Client: The target is a DUF2087 domain-containing protein from Actinomycetota, and the binder is a 72-residue minibinder.
Target sequence: MSGTEPLEWRAVIALLANARTRTAFAEVVGGAVPSGPEGERALARLTAAGLVEEDAQGRLVVAEDRLRATLKAAAPEPTSGAERFLTRDGRIADYPSRWSDRYLLLHLLAGRLLEPEEDLSEEQLGERLDRVTDDGATLRRYLVDAGLLSRSPDGRSYRRESGPAGE
Starting binder sequence: SYTEDELYAALQRMLRGFGLERYSELFELIFDLFMPLINEMRRNGYSDAEVDDTAEWLMDILRDIMSIVAKQ

Predicted starting complex, target first:
């Protein structure tokens, strides 16, 4: 589960506001390794904050899953904006491509369709998801990827998760 | 003052201008992290000018990052 904890979002902003750590961050994004005494110090600050990490090949990458976790933890009220992605009948019209908008939609739907921490068989889940979409498989995958639904280790049941935001 | 939709459109224009559309998901995450600061300022009664200055500063941070990435 490493790499899924929220970051300190004000610290992230401060690192990007600082020109030296911002430059090192941008170099990592572009696939370079910050070098020299100042680059190494800036990289050390970025890695200590968790904004930069190493992938399985030892390459420096931005901790995008931690950024997503940070946004989930800081999410505002998830109700008013997400309805624009539903039809008047409450079915999914479109999935937004912007991750934050998609998360708000998924959070709204999880709350409408499932009880907190509810356990469901695959069939029971499918019946719930069919209320809002003809493509339940896509919705299920998105809910799992968003951390709003978990699949049991044997793959036969699902549990609604509370998530870090909205509690 | 600027709306979030206007700032998001500016983000997308900047990505296109630098040819960095393949990085759009990352820059959208950073942009979305900046928005709570803007919303907090509004809730705490900052003037429209103060909010706009901060929004411009945050967009300048994104532009600077894009400029460096585009040179790689």
Everything said here about structure or outcome comes from computer models, not from laboratory measurement. The first design makes the substitution L33I, in the middle of the binder's helix 2. How does it fare?

Consultant: L33I is predicted to be harmless, so the starting binder stays the reference. L33 lies against W9, V12, T70 and L71 of the target. I33 keeps all four and adds target L67. Leucine and isoleucine are equally greasy and nearly equal in size, which probably explains why the swap matters so little.

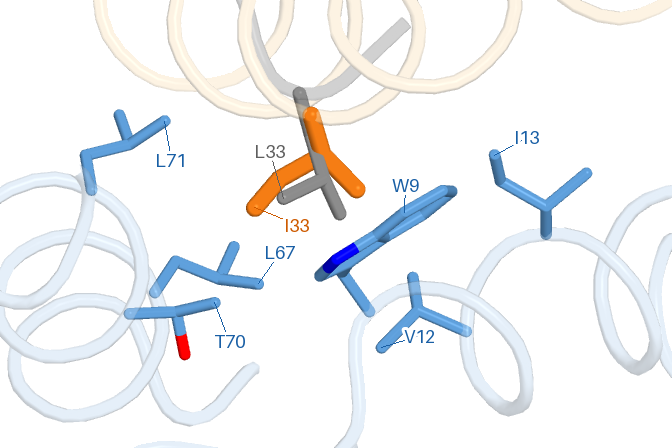
Binder substitution L33I, with the old side chain in gray, the new one in orange and target residues W9, V12, I13, L67, T70 and L71 in blue. Here and below, any dashes link polar atoms that lie close in one sampled model; the discussion ignores those that don't recur across predictions.

Client: The next design tries I30M, also on helix 2. Does a longer, more flexible side chain change anything?

Consultant: No real change is expected: I30M is predicted to be harmless, and the reference stands. I30 touches target F25, and M30 reaches target L16 as well. Meanwhile the binder's L29 loses its contact with target E64. One hydrophobic side chain replaces another, so the character of the contact is likely preserved.

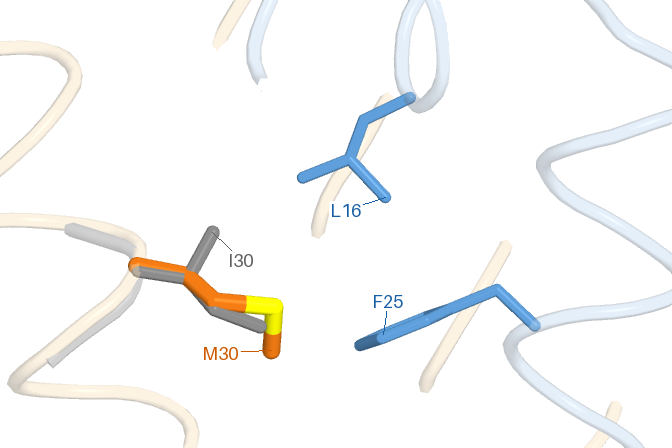
Binder substitution I30M beside target residues L16 and F25.

Client: Now helix 3. W57I swaps a large aromatic for a much smaller aliphatic residue. What is the verdict?

Consultant: This substitution is predicted to be harmless too, and it isn't carried forward. W57 rests on target A17, while I57 has no lasting contact with the target. Losing a tryptophan contact can be costly, but here its only partner is a small alanine, so there was probably little to lose.

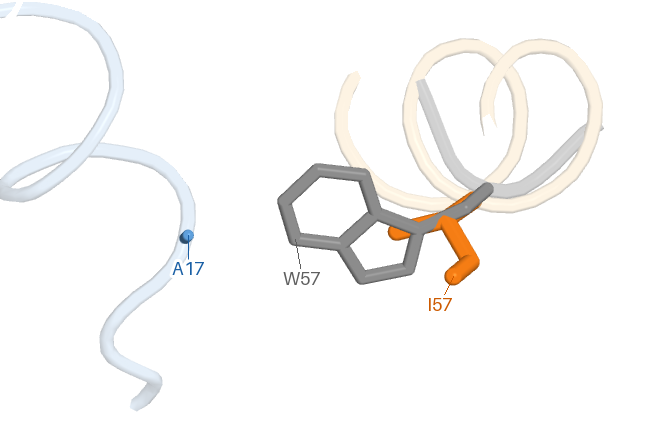
Binder substitution W57I near target residue A17.

Client: Back on helix 2, D32S replaces a charged side chain with a small, neutral, polar one. Does that help or hurt?

Consultant: D32S is predicted to be helpful, by a plain margin, and it becomes the new reference. That may surprise, because D32 has a salt bridge with target R98 and a hydrogen bond to target S100, and both disappear. S32 keeps only the contact with target L71. Elsewhere, the binder's E4 loses its own salt bridge with R98, L26 loses target V62, and L29 loses target E64. The contact list alone doesn't explain the gain. One possible reason is that a neutral serine is easier to bury against a leucine than a charged aspartate is.

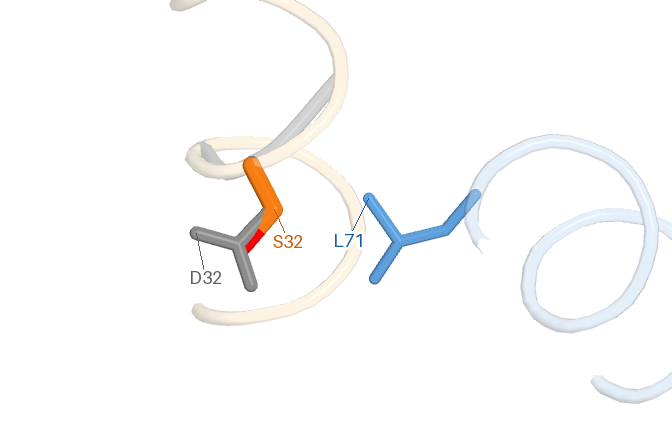
Binder substitution D32S near target residue L71, with the old binder laid onto the new pose.

Client: With S32 in place, the next design makes V69F, near the end of helix 3. Is there room for a ring?

Consultant: Apparently not. V69F is predicted to be strongly harmful, and the reference keeps V69. The valine sits against target A26 and V29. F69 still meets V29 and gains target G30, but it loses A26. Two neighbouring contacts go as well: the binder's Y23 with target V29, and its Q72 with target G30. The likely problem is size, since phenylalanine is much bulkier than valine and the surrounding target residues are small.

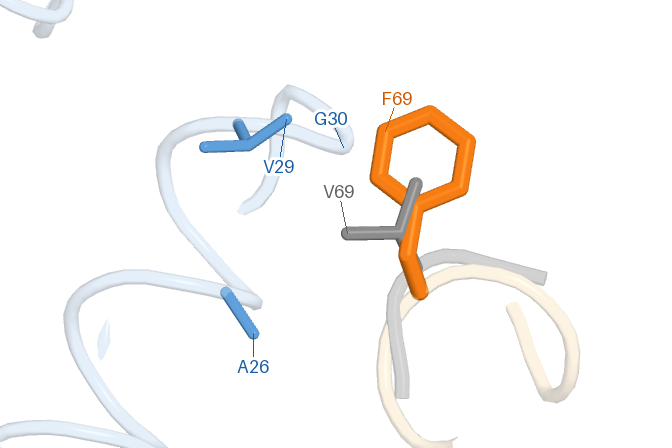
Binder substitution V69F beside target residues A26, V29 and G30.

Client: I65M is on helix 3 as well, one turn earlier. How does this design compare?

Consultant: I65M is predicted to be harmless, leaving the reference as it is. Both the isoleucine and the methionine contact target R22, F25 and A26. There are small changes elsewhere: the binder's L33 gains contact with target W9, including a hydrogen bond from its backbone, while the binder's I61 loses target L16. Similar size and the same greasy character probably make the two side chains interchangeable here.

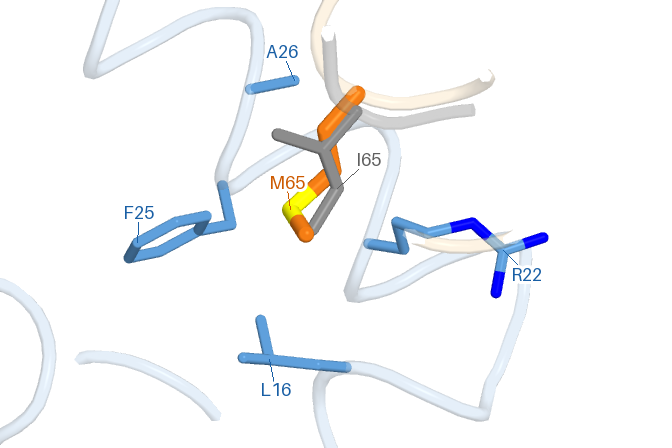
Binder substitution I65M beside target residues L16, R22, F25 and A26.

Client: On helix 2, the next design has L29M. Does methionine find more to hold?

Consultant: It finds more contacts but no better outcome, as L29M is predicted to be harmless. In the current reference L29 touches only target R68. M29 touches target E64, L67, R68 and L71, while the binder's L26 gives up E64. The added contacts don't translate into a predicted gain, and the contact list doesn't say why. L29 stays.

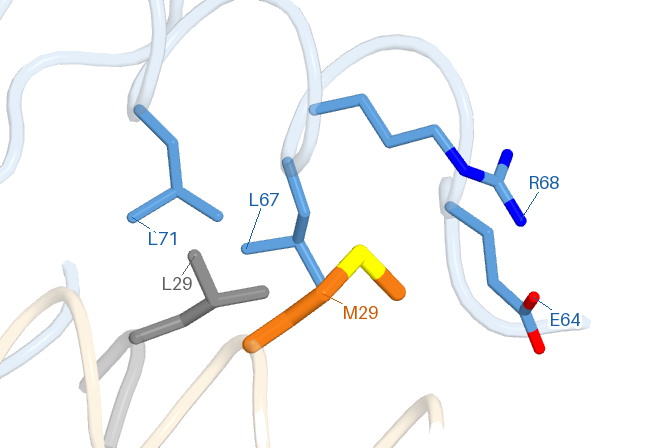
Binder substitution L29M beside target residues E64, L67, R68 and L71.

Client: D5N removes a negative charge from helix 1. Does the target notice?

Consultant: It seems not to: D5N is predicted to be harmless, and D5 is kept. Neither the aspartate nor the asparagine has a steady contact with the target. A change of charge at a position that doesn't touch the partner would be expected to matter little.

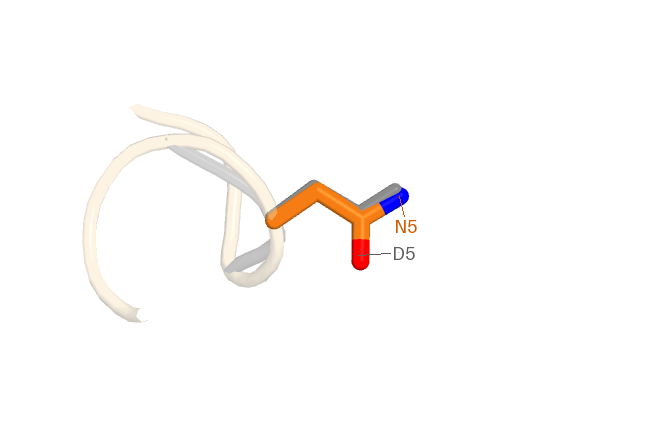
Binder substitution D5N, with the old binder laid onto the new pose and no target residue close enough to be drawn.

Client: P36L puts a leucine where helix 2 has a proline. What happens?

Consultant: P36L is predicted to be helpful, again by a plain margin, so the reference now carries both S32 and L36. In the previous reference P36 has no steady contact with the target. L36 lies against target W9, L71 and A74. Nearby, the binder's L26 regains target V62, L29 regains target E64, and L33 picks up target W9 but loses T70. The gain probably comes from a larger greasy side chain meeting a greasy part of the target.

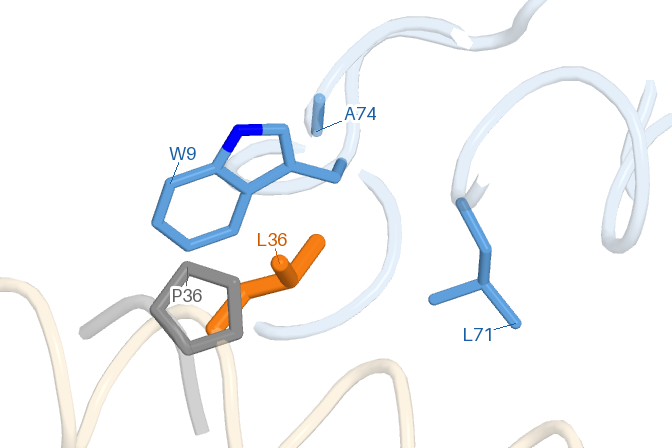
Binder substitution P36L beside target residues W9, L71 and A74.

Client: The next design tries another phenylalanine on helix 3, this time as I68F. Is it tolerated?

Consultant: Yes, I68F is predicted to be harmless, though it earns no place in the reference. I68 touches target T23 and A26, and F68 keeps both while adding target E27. The binder's Q72 loses target G30. Unlike F69, this ring keeps the original contacts of the residue it replaces, so there is probably enough space for it here.

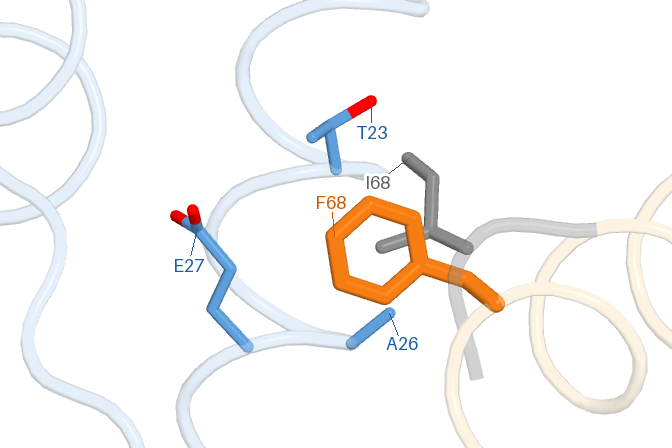
Binder substitution I68F beside target residues T23, A26 and E27.

Client: Y23D changes the loop before helix 2, trading an aromatic for an acid. How much does that cost?

Consultant: Little, it seems: Y23D is predicted to be harmless. Y23 touches target V29, D23 has no steady contact, and the modelled pose shifts. An acid can't replace a tyrosine's greasy contact, so the flat outcome suggests that this contact contributes little. With the pose moving too, that reading is tentative. Y23 remains.

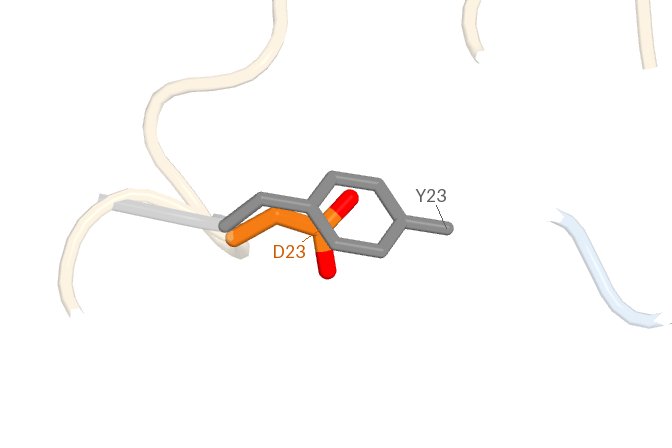
Binder substitution Y23D, with the old binder laid onto the new pose and no target residue close enough to be drawn.

Client: I30 comes up again, now as I30V, which is slightly smaller. Any difference from the methionine?

Consultant: None in outcome. I30V is also predicted to be harmless, and I30 stays. The isoleucine rests on target F25, whereas V30 makes only slight contact with target L16 and F25. Shorter or longer, the greasy side chains tried here come out level, so exact size is probably not critical.

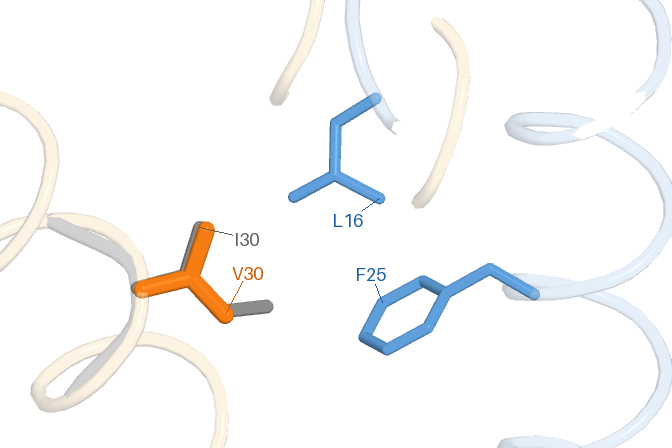
Binder substitution I30V near target residues L16 and F25, with the old binder laid onto the new pose.

Client: Further along helix 2, the next design makes L37M. Does that shift the balance?

Consultant: It doesn't. L37M is predicted to be harmless, and the reference is unchanged. Leucine and methionine both contact target W9 and I13. With the same partners and a similar greasy surface, there is little reason to expect a difference.

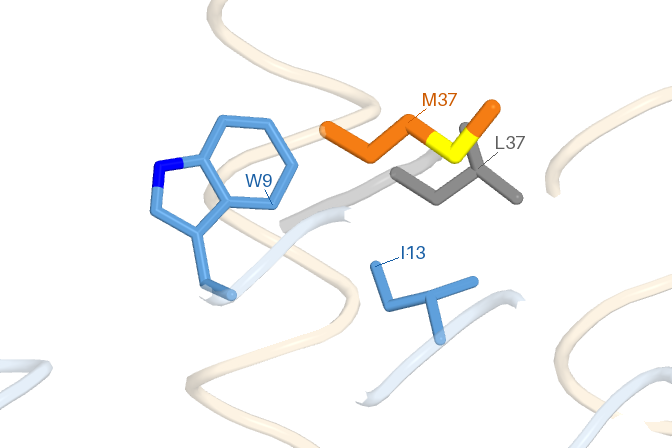
Binder substitution L37M beside target residues W9 and I13.

Client: Y23I returns to the loop with a greasy but non-aromatic side chain. Does it do better than the aspartate?

Consultant: It does no better and no worse, as Y23I is predicted to be harmless. I23 only grazes target V29, where Y23 has a firmer contact, and the pose shifts again. Aromatic, acidic and aliphatic residues all come out level here, which suggests that side-chain chemistry at this position carries little weight.

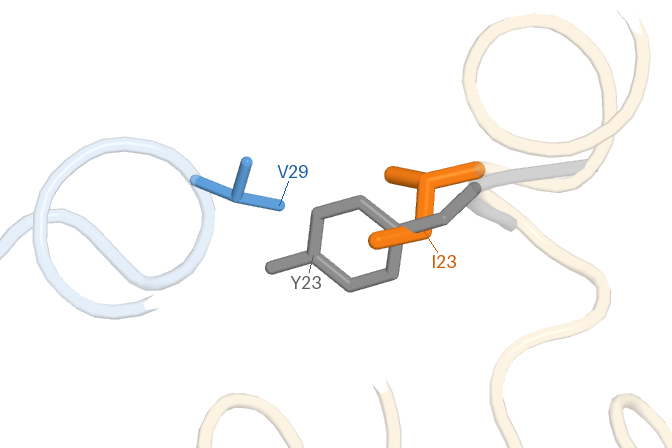
Binder substitution Y23I near target residue V29, with the old binder laid onto the new pose.

Client: What about L37W, which puts a large aromatic where methionine was tried?

Consultant: L37W is predicted to be harmless as well, and L37 is kept. W37 contacts the same target residues as the leucine, W9 and I13. The position evidently accepts extra bulk, but the larger ring brings no new partner, which may be why it brings no gain.

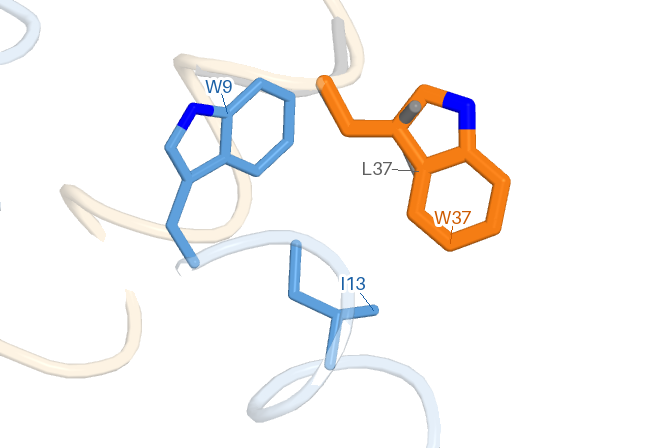
Binder substitution L37W beside target residues W9 and I13.

Client: D64M on helix 3 removes an acid that could pair with a basic residue. Is that pairing needed?

Consultant: Not according to the models, since D64M is predicted to be harmless. D64 forms a salt bridge with target R22. M64 loses the bridge but still lies against R22. Contact with the arginine's carbon chain may make up for the lost charge pairing. The reference keeps D64.

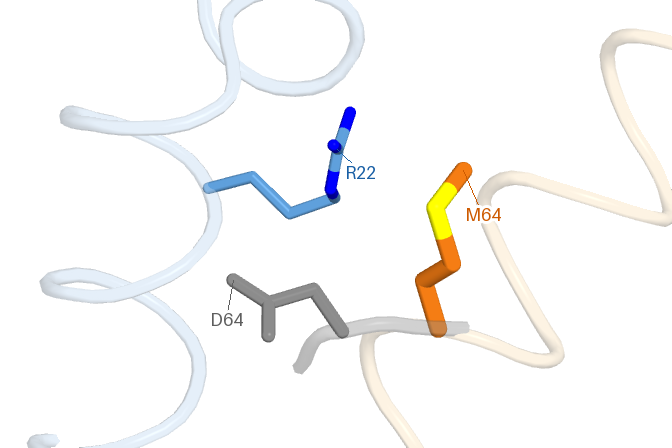
Binder substitution D64M beside target residue R22.

Client: E40F, toward the end of helix 2, also trades an acid for a greasy residue. Same story?

Consultant: Much the same: E40F is predicted to be harmless and isn't adopted. E40 touches target W9 and has a salt bridge with target R10. F40 makes only slight contact with both, while the binder's L33 gains target I13. That gain may offset part of the loss, but the contacts don't settle it.

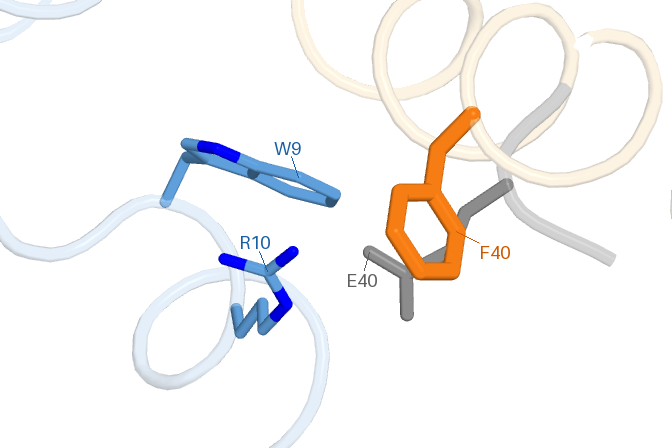
Binder substitution E40F near target residues W9 and R10.

Client: Which design comes out on top overall, then?

Consultant: The best is the reference carrying D32S and P36L, which is predicted to be far better than the starting binder.
Final binder sequence: SYTEDELYAALQRMLRGFGLERYSELFELIFSLFMLLINEMRRNGYSDAEVDDTAEWLMDILRDIMSIVAKQ

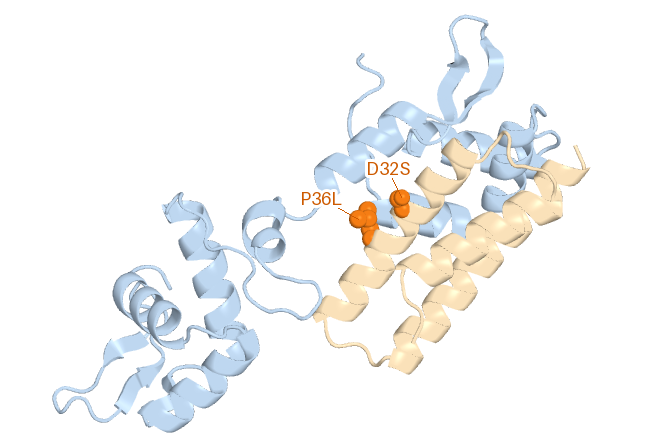
The whole final complex, with the target in pale blue, the binder in pale orange and the side chains that differ from the start as orange spheres.

Client: What does this target want from a binder?

Consultant: The predictions favor a greasy face on helix 2, set against target W9, V12, I13, F25, L67 and L71. Positions 29, 30, 33 and 37 want hydrophobic side chains, and the variants tried there suggest that the exact shape is flexible. Position 36 favors leucine over proline, and position 32 favors a small neutral serine over aspartate, even at the cost of a salt bridge.

On helix 3, positions 65 and 68 also hold greasy contacts and accept a change of shape. Position 69 is the one to protect: keep valine there and avoid phenylalanine, beside small target residues such as A26 and G30.

The salt bridges from E40 to target R10 and from D64 to target R22 look reasonable to keep, but neither appears essential. Positions 5, 23 and 57 seem forgiving in the variants tried. More contacts alone are a poor guide: M29 gains several without a predicted benefit, while S32 loses some and is still predicted to help.